# Reading a nanobody interface with Spo0A

An arginine, its long nonpolar stem ending in a positive charge, projects from a helix beside tyrosines and leucines on our target, the C-terminal domain of the bacterial sporulation initiation factor Spo0A.

Target: MYNLCVEENNEKKLTEVMNERDIIASLLNQLGIPRNTAGYNYLLYIILKINRSNNINVKLTTELYPQIADELDSSVKRIERGLRYSIEAAWDRNSDGIKDILGYYDDCKPYLSEFIWLLADKYRIINNKKRFTPGF

Starting nanobody: EVQLVESGGGLVQAGGSLRLSCAASGFPFEVFGMGWYRQAPGKQRVVVASINMVGDTNYANSVKGRFTISRDNAKNTVYLQMNSLKPEDTAVYYCAREKVDDLGTYSSWGQGTQVTVSS

Backbone model:
């Protein structure tokens, strides 16, 4: 039992505080979002921005997507298309995992906004648990 | 405005090592893939190393095992550790940013840094 935790890399992992990007990336991987897609990058950045701003009322289409499009040298159309592709790909191969992880219990693929807000909420729950265990 | 500033090049004997740095500014560095390409006189540009936003790396076969790309998101910096250098590695090295909506496509803004490997 003790020896499982004394491995050099294992001990470092046990006491290391995951940063917000690592937490979001872990969630995206578990949800089945393809790593080499624009949608993966968009989702990660969207959740970062929502969490850092604490703006749970931000309008995705009229406020957030245009802002991100400017910052990433992209467009709202490309952001929406990339999100749709990546979420659909994840749903097609991992809908049961998505339902379980996000607490989504509909048999139909969620809309973009539903998916994003469920993900943001799941991240917030995880991040709140982590904020009281910094590596002191 | 996007800036990528390369440094760390120089003259080195074959078998030696160099560490290149790329200071980035003007964009949200942490969510872009980054890479290094090189161009030798009379040769085409070649991407030699890349690192995506989650830390996955890829290398050209000619540098595998000798070069290591890394990033420090807190410092907005990309590094290229070059070991066991060969005269064939002589080139201008450029830091590049991956296009988010066209993965695999890279852009550069810097002057590059000259690496010269003498036999």
């Amino acid at each position: 039992m003790y020896n499982l935790c004394v491995e050099e890399n294992n001990e470092k992992k046990l006491t290391e505080v995951m940063n917000e990007r690592d937490i979001i990336a872990s969630l995206l991987n578990q949800l089945g979002i393809p790593r080499n897609t624009a949608g993966y990058n968009y989702l990660l950045y969207i959740i970062l921005k929502i969490n850092r701003s604490n703006n749970i009322n931000v309008k995705l289409t009229t406020e957030l997507y245009p802002q991100i499009a400017d910052e990433l040298d992209s467009s709202v159309k490309r952001i929406e298309r990339g999100l749709r592709y990546s979420i659909e790909a994840a749903w097609d191969r991992n809908s049961d995992g998505i339902k379980d992880i996000l607490g989504y219990y509909d048999d139909c693929k969620p809309y973009l906004s539903e998916f994003i807000w469920l993900l943001a909420d799941k991240y917030r729950i995880i991040n709140n648990k982590k904020r009281f265990t910094p590596g002191f | 405005e996007v800036q990528l500033v390369e440094s760390g090049g120089g003259l080195v004997q074959a078998g030696g090592s160099l560490r290149l740095s790329c200071a980035a500014s003007g964009f949200p560095f942490e969510v872009f893939g980054m890479g290094w390409y090189r161009q030798a006189p009379g040769k085409q540009r070649v991407v030699v190393a890349s690192i995506n936003m989650v830390g996955d790396t890829n290398y050209a076969n000619s540098v595998k095992g000798r070069f290591t790309i890394s990033r420090d998101n807190a410092k907005n910096t990309v590094y290229l550790q070059m070991n066991s250098l060969k005269p064939e590695d002589t080139a201008v090295y450029y830091c590049a940013r991956e296009k988010v909506d066209d993965l695999g496509t890279y852009s550069s803004w810097g002057q590059g840094t000259q690496v010269t490997v003498s036999s």

That arginine is target R21. Numbering runs sequentially along each chain, without an antibody scheme. All structures and outcomes here are computed predictions, untested by experiment. Each round makes substitutions in the parent sequence, the best binder so far.

## Round 1

Q: Binder M53 touches target N41 and L44 and hydrogen-bonds through its backbone to R21; binder V100 touches target Y42. In what direction, if any, would M53Y+V100Q move predicted binding?

A: Sharply downward. No reliable binding arrangement emerges. A bulky ring may crowd position 53, or polar glutamine may suit target Y42 poorly.

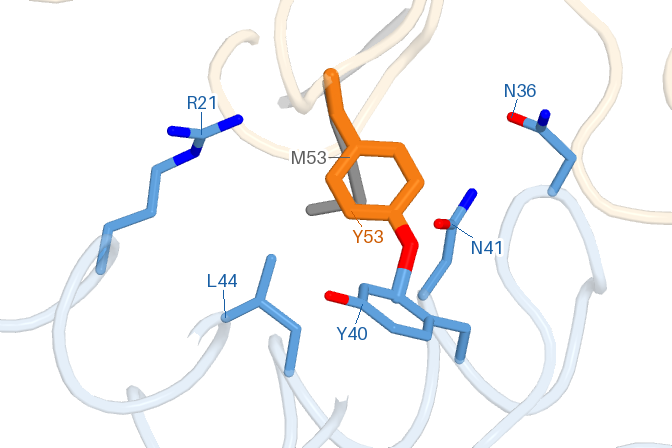
M53Y, old side chain gray and new orange, with target R21, N41 and L44 in blue. Each close-up shows one of several predicted models, with close polar atoms joined by dashes; the text follows the consensus of the predictions, so the two can differ.

## Round 2

Q: Binder V54 rests on target Y40, and binder D56 forms a salt bridge with target R35. Does V54F+D56N strengthen or weaken the modelled complex?

A: Weakens it. F54 adds contact with target A25, but neutral N56 finds no lasting partner. The lost bridge probably outweighs the added packing.

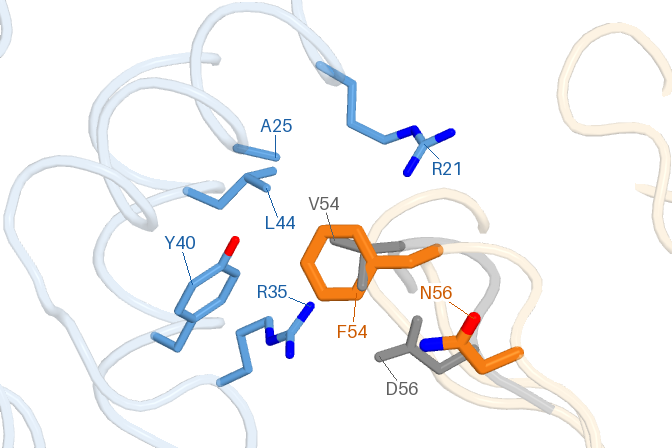
V54F+D56N with target A25, R35 and Y40.

## Round 3

Q: Binder P28 lies against target Y45 and E71, while binder D56 pairs with target R35. Say whether P28T+D56N hurts or helps predicted binding.

A: Hurts greatly, leaving the binder's placement uncertain. Losing proline may loosen CDR1, compounding the lost charge.

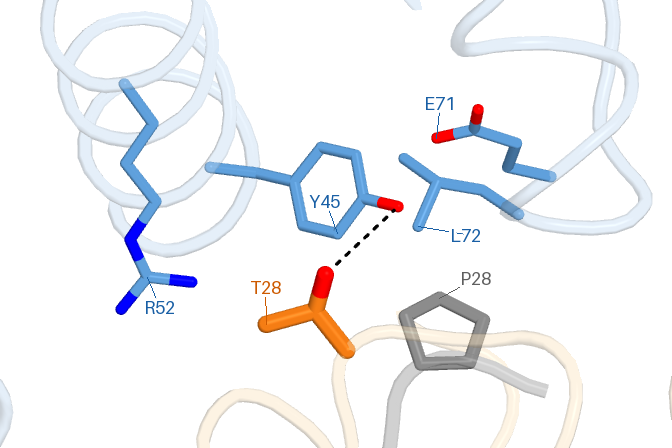
P28T with target Y45 and E71.

## Round 4

Q: Binder E30 touches target R21 and bridges to target R52; binder L103 covers target N36 and T37. Which way, if any, would E30R+L103V move predicted binding?

A: Far downward. There is no trustworthy structure to inspect, though the new arginine could be repelled by both target arginines.

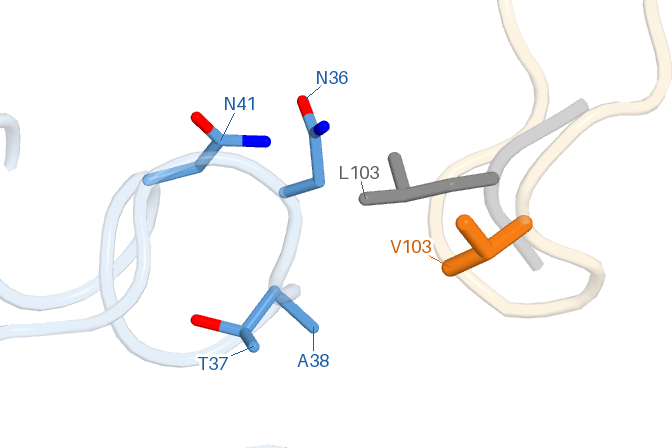
L103V, overlaid on the parent's pose, with target N36 and T37.

## Round 5

Q: Binder E30 and D101 form salt bridges with target R52 and R78 respectively, and D101 hydrogen-bonds to target S74. Does E30G+D101T strengthen or weaken the computed complex?

A: Weakens it greatly. G30 makes a backbone hydrogen bond to target R21, and T101 touches target S74 and R78. Both bridges vanish, which likely outweighs gains elsewhere.

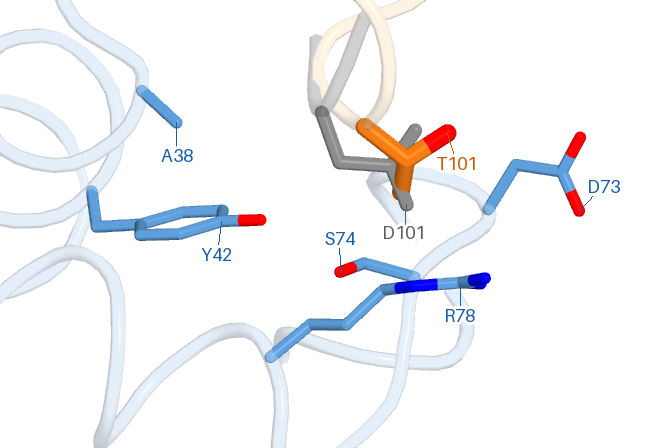
D101T with target S74 and R78.

## Round 6

Q: Binder M53 packs against target N41 and L44, and binder D56 pairs with target R35. Say whether M53L+D56N hurts or helps expected binding.

A: Hurts. L53 keeps target R21 and N41 but loses L44, and N56 only grazes target R35. Every pairing with D56N has now fared worse, suggesting the charge matters.

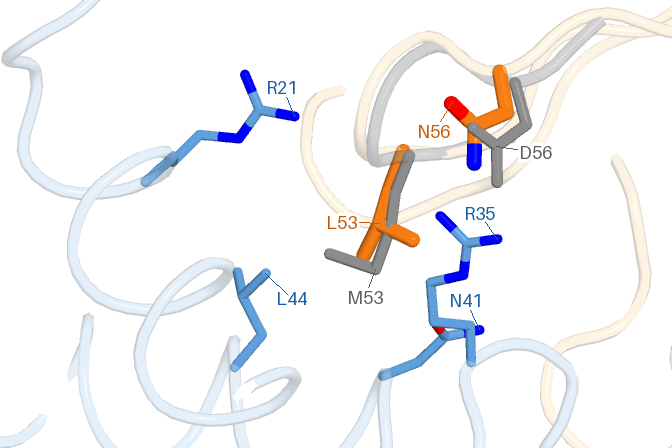
M53L+D56N with target R21, R35, N41 and L44.

## Round 7

Q: Binder E30 contacts target R21 and R52; binder M53 contacts target R21, N41 and L44. In what direction, if any, would E30W+M53L move predicted binding?

A: Upward, and this becomes the parent sequence. W30 trades the salt bridge for packing against target V17, M18, R21, L44, Y45 and L48. L53 keeps target R21 and N41. Covering that largely hydrophobic helical patch with an indole is the likely gain, although neither substitution is tested alone.

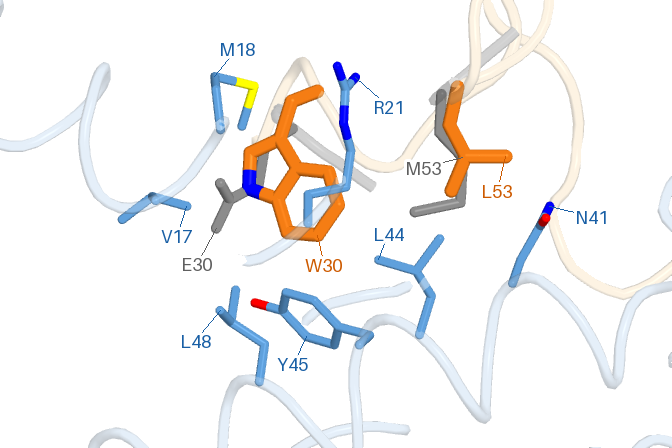
E30W+M53L with target V17, M18, R21, N41, Y45 and L48.

## Round 8

Q: Binder L53 contacts target R21 and N41, while binder D56 bridges to target R35. Does L53H+D56T strengthen or weaken the modelled complex?

A: Weakens it severely. H53 adds hydrogen bonds to target N41 and the R35 backbone, but T56 has no stable contact. The new bonds may not repay burying a polar ring and losing the bridge.

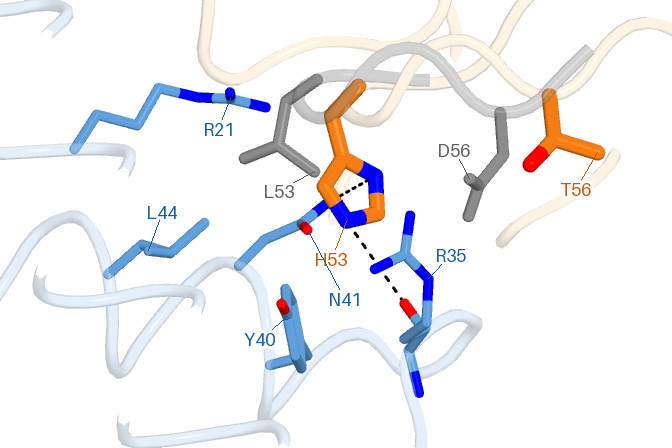
L53H+D56T with target R35, Y40 and N41.

## Round 9

Q: Binder F32 leans on target L72, and binder L103 on target N36 and T37. Say whether F32V+L103H hurts or helps predicted binding.

A: Hurts badly. V32 merely brushes target N41 and L72, H103 disengages, and binder R97 loses its bridge to target D73. The original nonpolar side chains may brace neighbouring contacts.

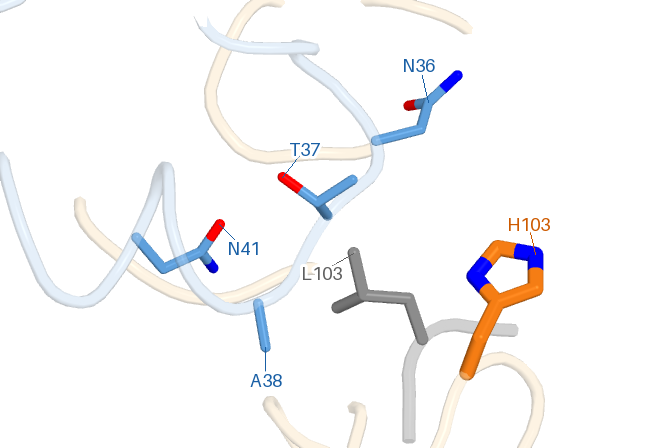
L103H with target N36 and T37.

## Round 10

Q: Binder W30 covers the hydrophobic patch, and binder L103 touches target N36 and T37. Which way, if any, would W30E+L103P move expected binding?

A: Downward. E30 regains the bridge to target R52 but packs only against R21, while P103 retains only target T37. Reduced nonpolar contact is the likely cost.

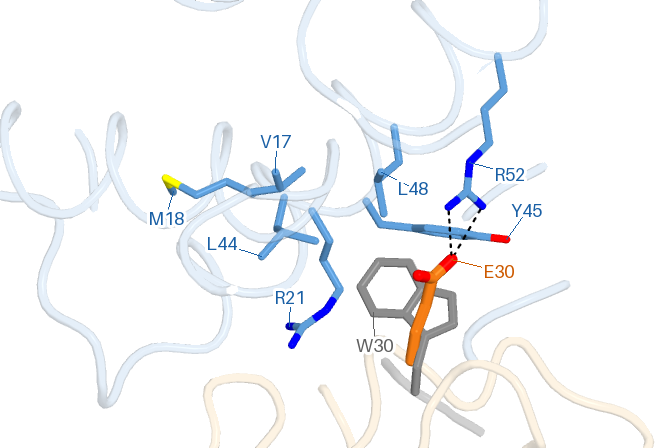
W30E with target M18, R21, Y45 and R52.

## Round 11

Q: Binder V31 touches target Y45 and L72; binder D56 pairs with target R35. Does V31W+D56Y strengthen or weaken the predicted complex?

A: Weakens it greatly, and no dependable placement remains. Tryptophan may be too large here, and tyrosine cannot replace aspartate's charge.

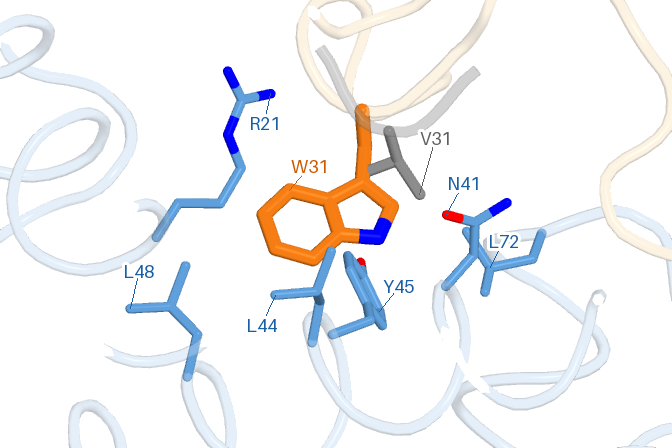
V31W with target N41, Y45 and L72.

## Round 12

Q: Binder V31 sits against target Y45 and L72, and binder L53 against target N41. Say whether V31Y+L53W hurts or helps computed binding.

A: Hurts severely. With no convincing complex, contacts cannot assign blame. As in round 1, a large ring at position 53 is a suspect.

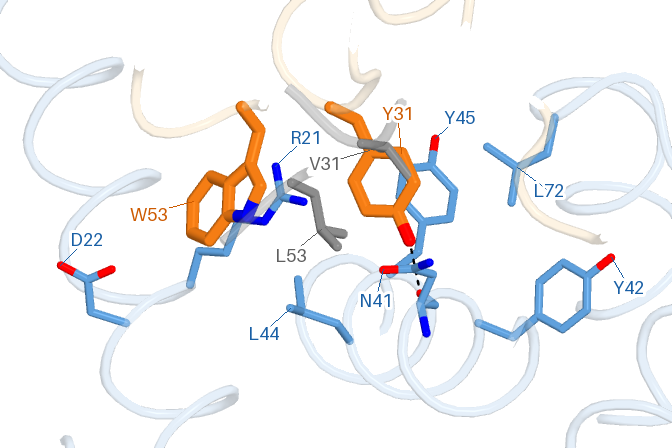
V31Y+L53W with target R21, N41, Y45 and L72.

## Round 13

Q: Binder L53 contacts target R21 and N41, and binder D101 bridges to target R78. In what direction, if any, would L53F+D101S move predicted binding?

A: Steeply downward. F53 adds packing against target Y40 and L44, while S101 touches target R78 without pairing charges. The missing bridge is a plausible cause, though the ring may contribute.

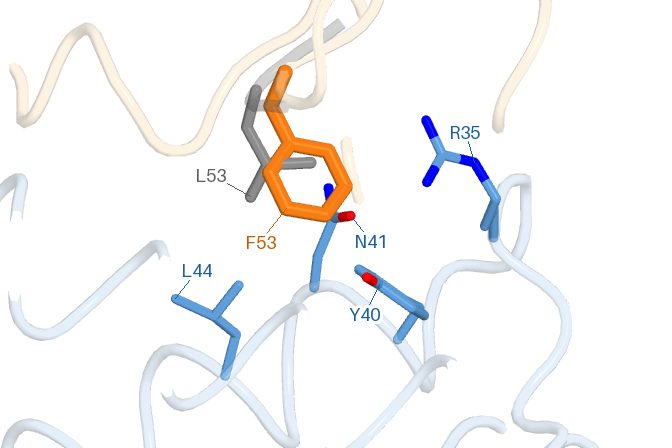
L53F with target Y40, N41 and L44.

## Round 14

Q: Binder V31 touches target Y45 and L72; binder V54 only skims target R21, A25, R35, Y40 and L44. Does V31Y+V54F strengthen or weaken the modelled complex?

A: Strengthens it, and both substitutions enter the parent sequence. Y31 keeps valine's contacts, packs against target N41 and hydrogen-bonds to its backbone. F54 settles onto the residues that valine skimmed, and binder W30 now reaches target L4. Both rings seem to fill spare space, suggesting that their partners caused the setbacks in rounds 2 and 12.

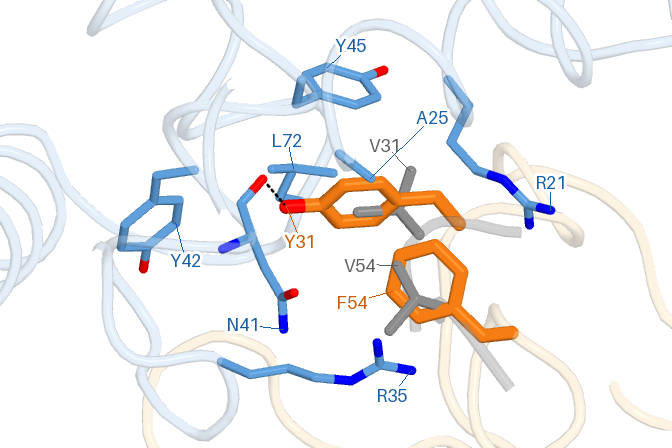
V31Y+V54F with target R21, A25, R35, N41 and Y45.

## Round 15

Q: Binder Y31 engages target N41, Y45 and L72, while binder D101 holds target S74 and R78. Say whether Y31N+D101N hurts or helps predicted binding.

A: Hurts greatly, and the binder shifts. N31 retains only target Y45, and N101 touches target R78 without a bridge. Asparagine apparently replaces neither the ring's reach nor the acid's charge.

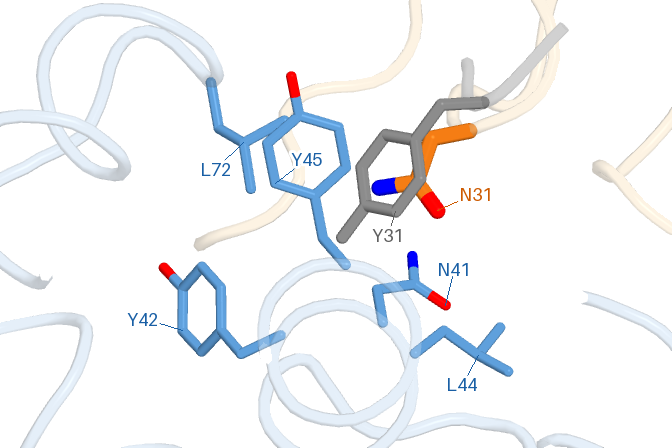
Y31N with target N41, Y45 and L72.

## Round 16

Q: Binder W30 spans target L4 and the hydrophobic patch; binder D101 holds target S74 and R78. Which way, if any, would W30E+D101S move computed binding?

A: Far downward. E30 contacts only target R21, and S101 cannot bridge to target R78. The binder shifts, its Y31 leaving target N41 for the vacated patch. Two anchors are probably lost together.

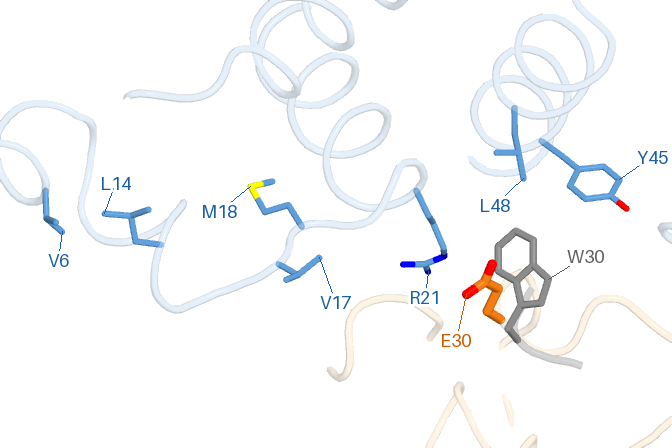
W30E with target V17, M18, R21, Y45 and L48.

## Round 17

Q: Binder L53 makes a backbone hydrogen bond to target R21; binder F54 lies among target R21, A25, R35, Y40 and L44. Does L53F+F54P strengthen or weaken the predicted complex?

A: Weakens it drastically, leaving no credible arrangement. Proline removes the ring at 54 and may distort CDR2, and a ring at 53 apparently cannot compensate.

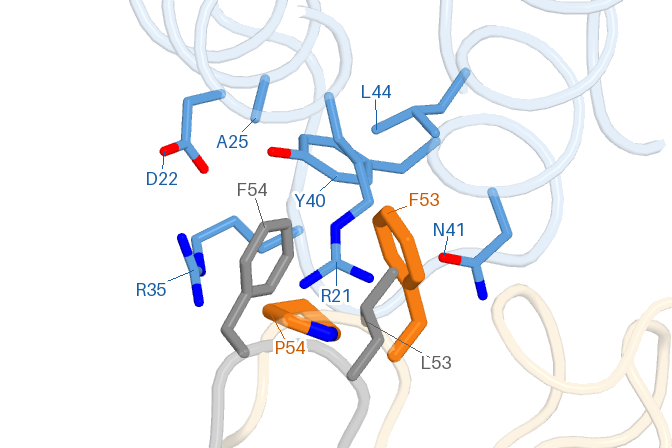
L53F+F54P with target R21, A25, R35, Y40 and L44.

## What this target wants

The best design comes from round 14 and carries E30W+V31Y+M53L+V54F. It is predicted to bind far better than the starting nanobody, with a confidently modelled interface.

Final nanobody: EVQLVESGGGLVQAGGSLRLSCAASGFPFWYFGMGWYRQAPGKQRVVVASINLFGDTNYANSVKGRFTISRDNAKNTVYLQMNSLKPEDTAVYYCAREKVDDLGTYSSWGQGTQVTVSS

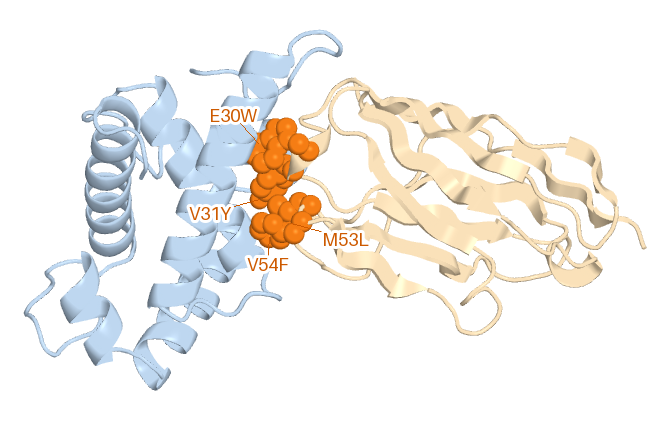
The final complex, target pale blue and binder pale orange, with substituted side chains as orange spheres.

The predictions favor aromatic binder residues against the target's helices: tryptophan at 30 on the hydrophobic patch, tyrosine at 31 reaching the backbone of target N41, and phenylalanine at 54 beside target R21 and Y40. They also favor keeping three salt bridges, from binder D56, R97 and D101 to target R35, D73 and R78 respectively. Binder P28, F32, V100 and L103 supply supporting nonpolar contacts.

At binder position 53, the predictions favor leucine or methionine, since every variant with a ring there fares much worse. They likewise disfavor removing either aspartate, even when contacts appear elsewhere. Because substitutions come in pairs, each single-position preference remains an inference.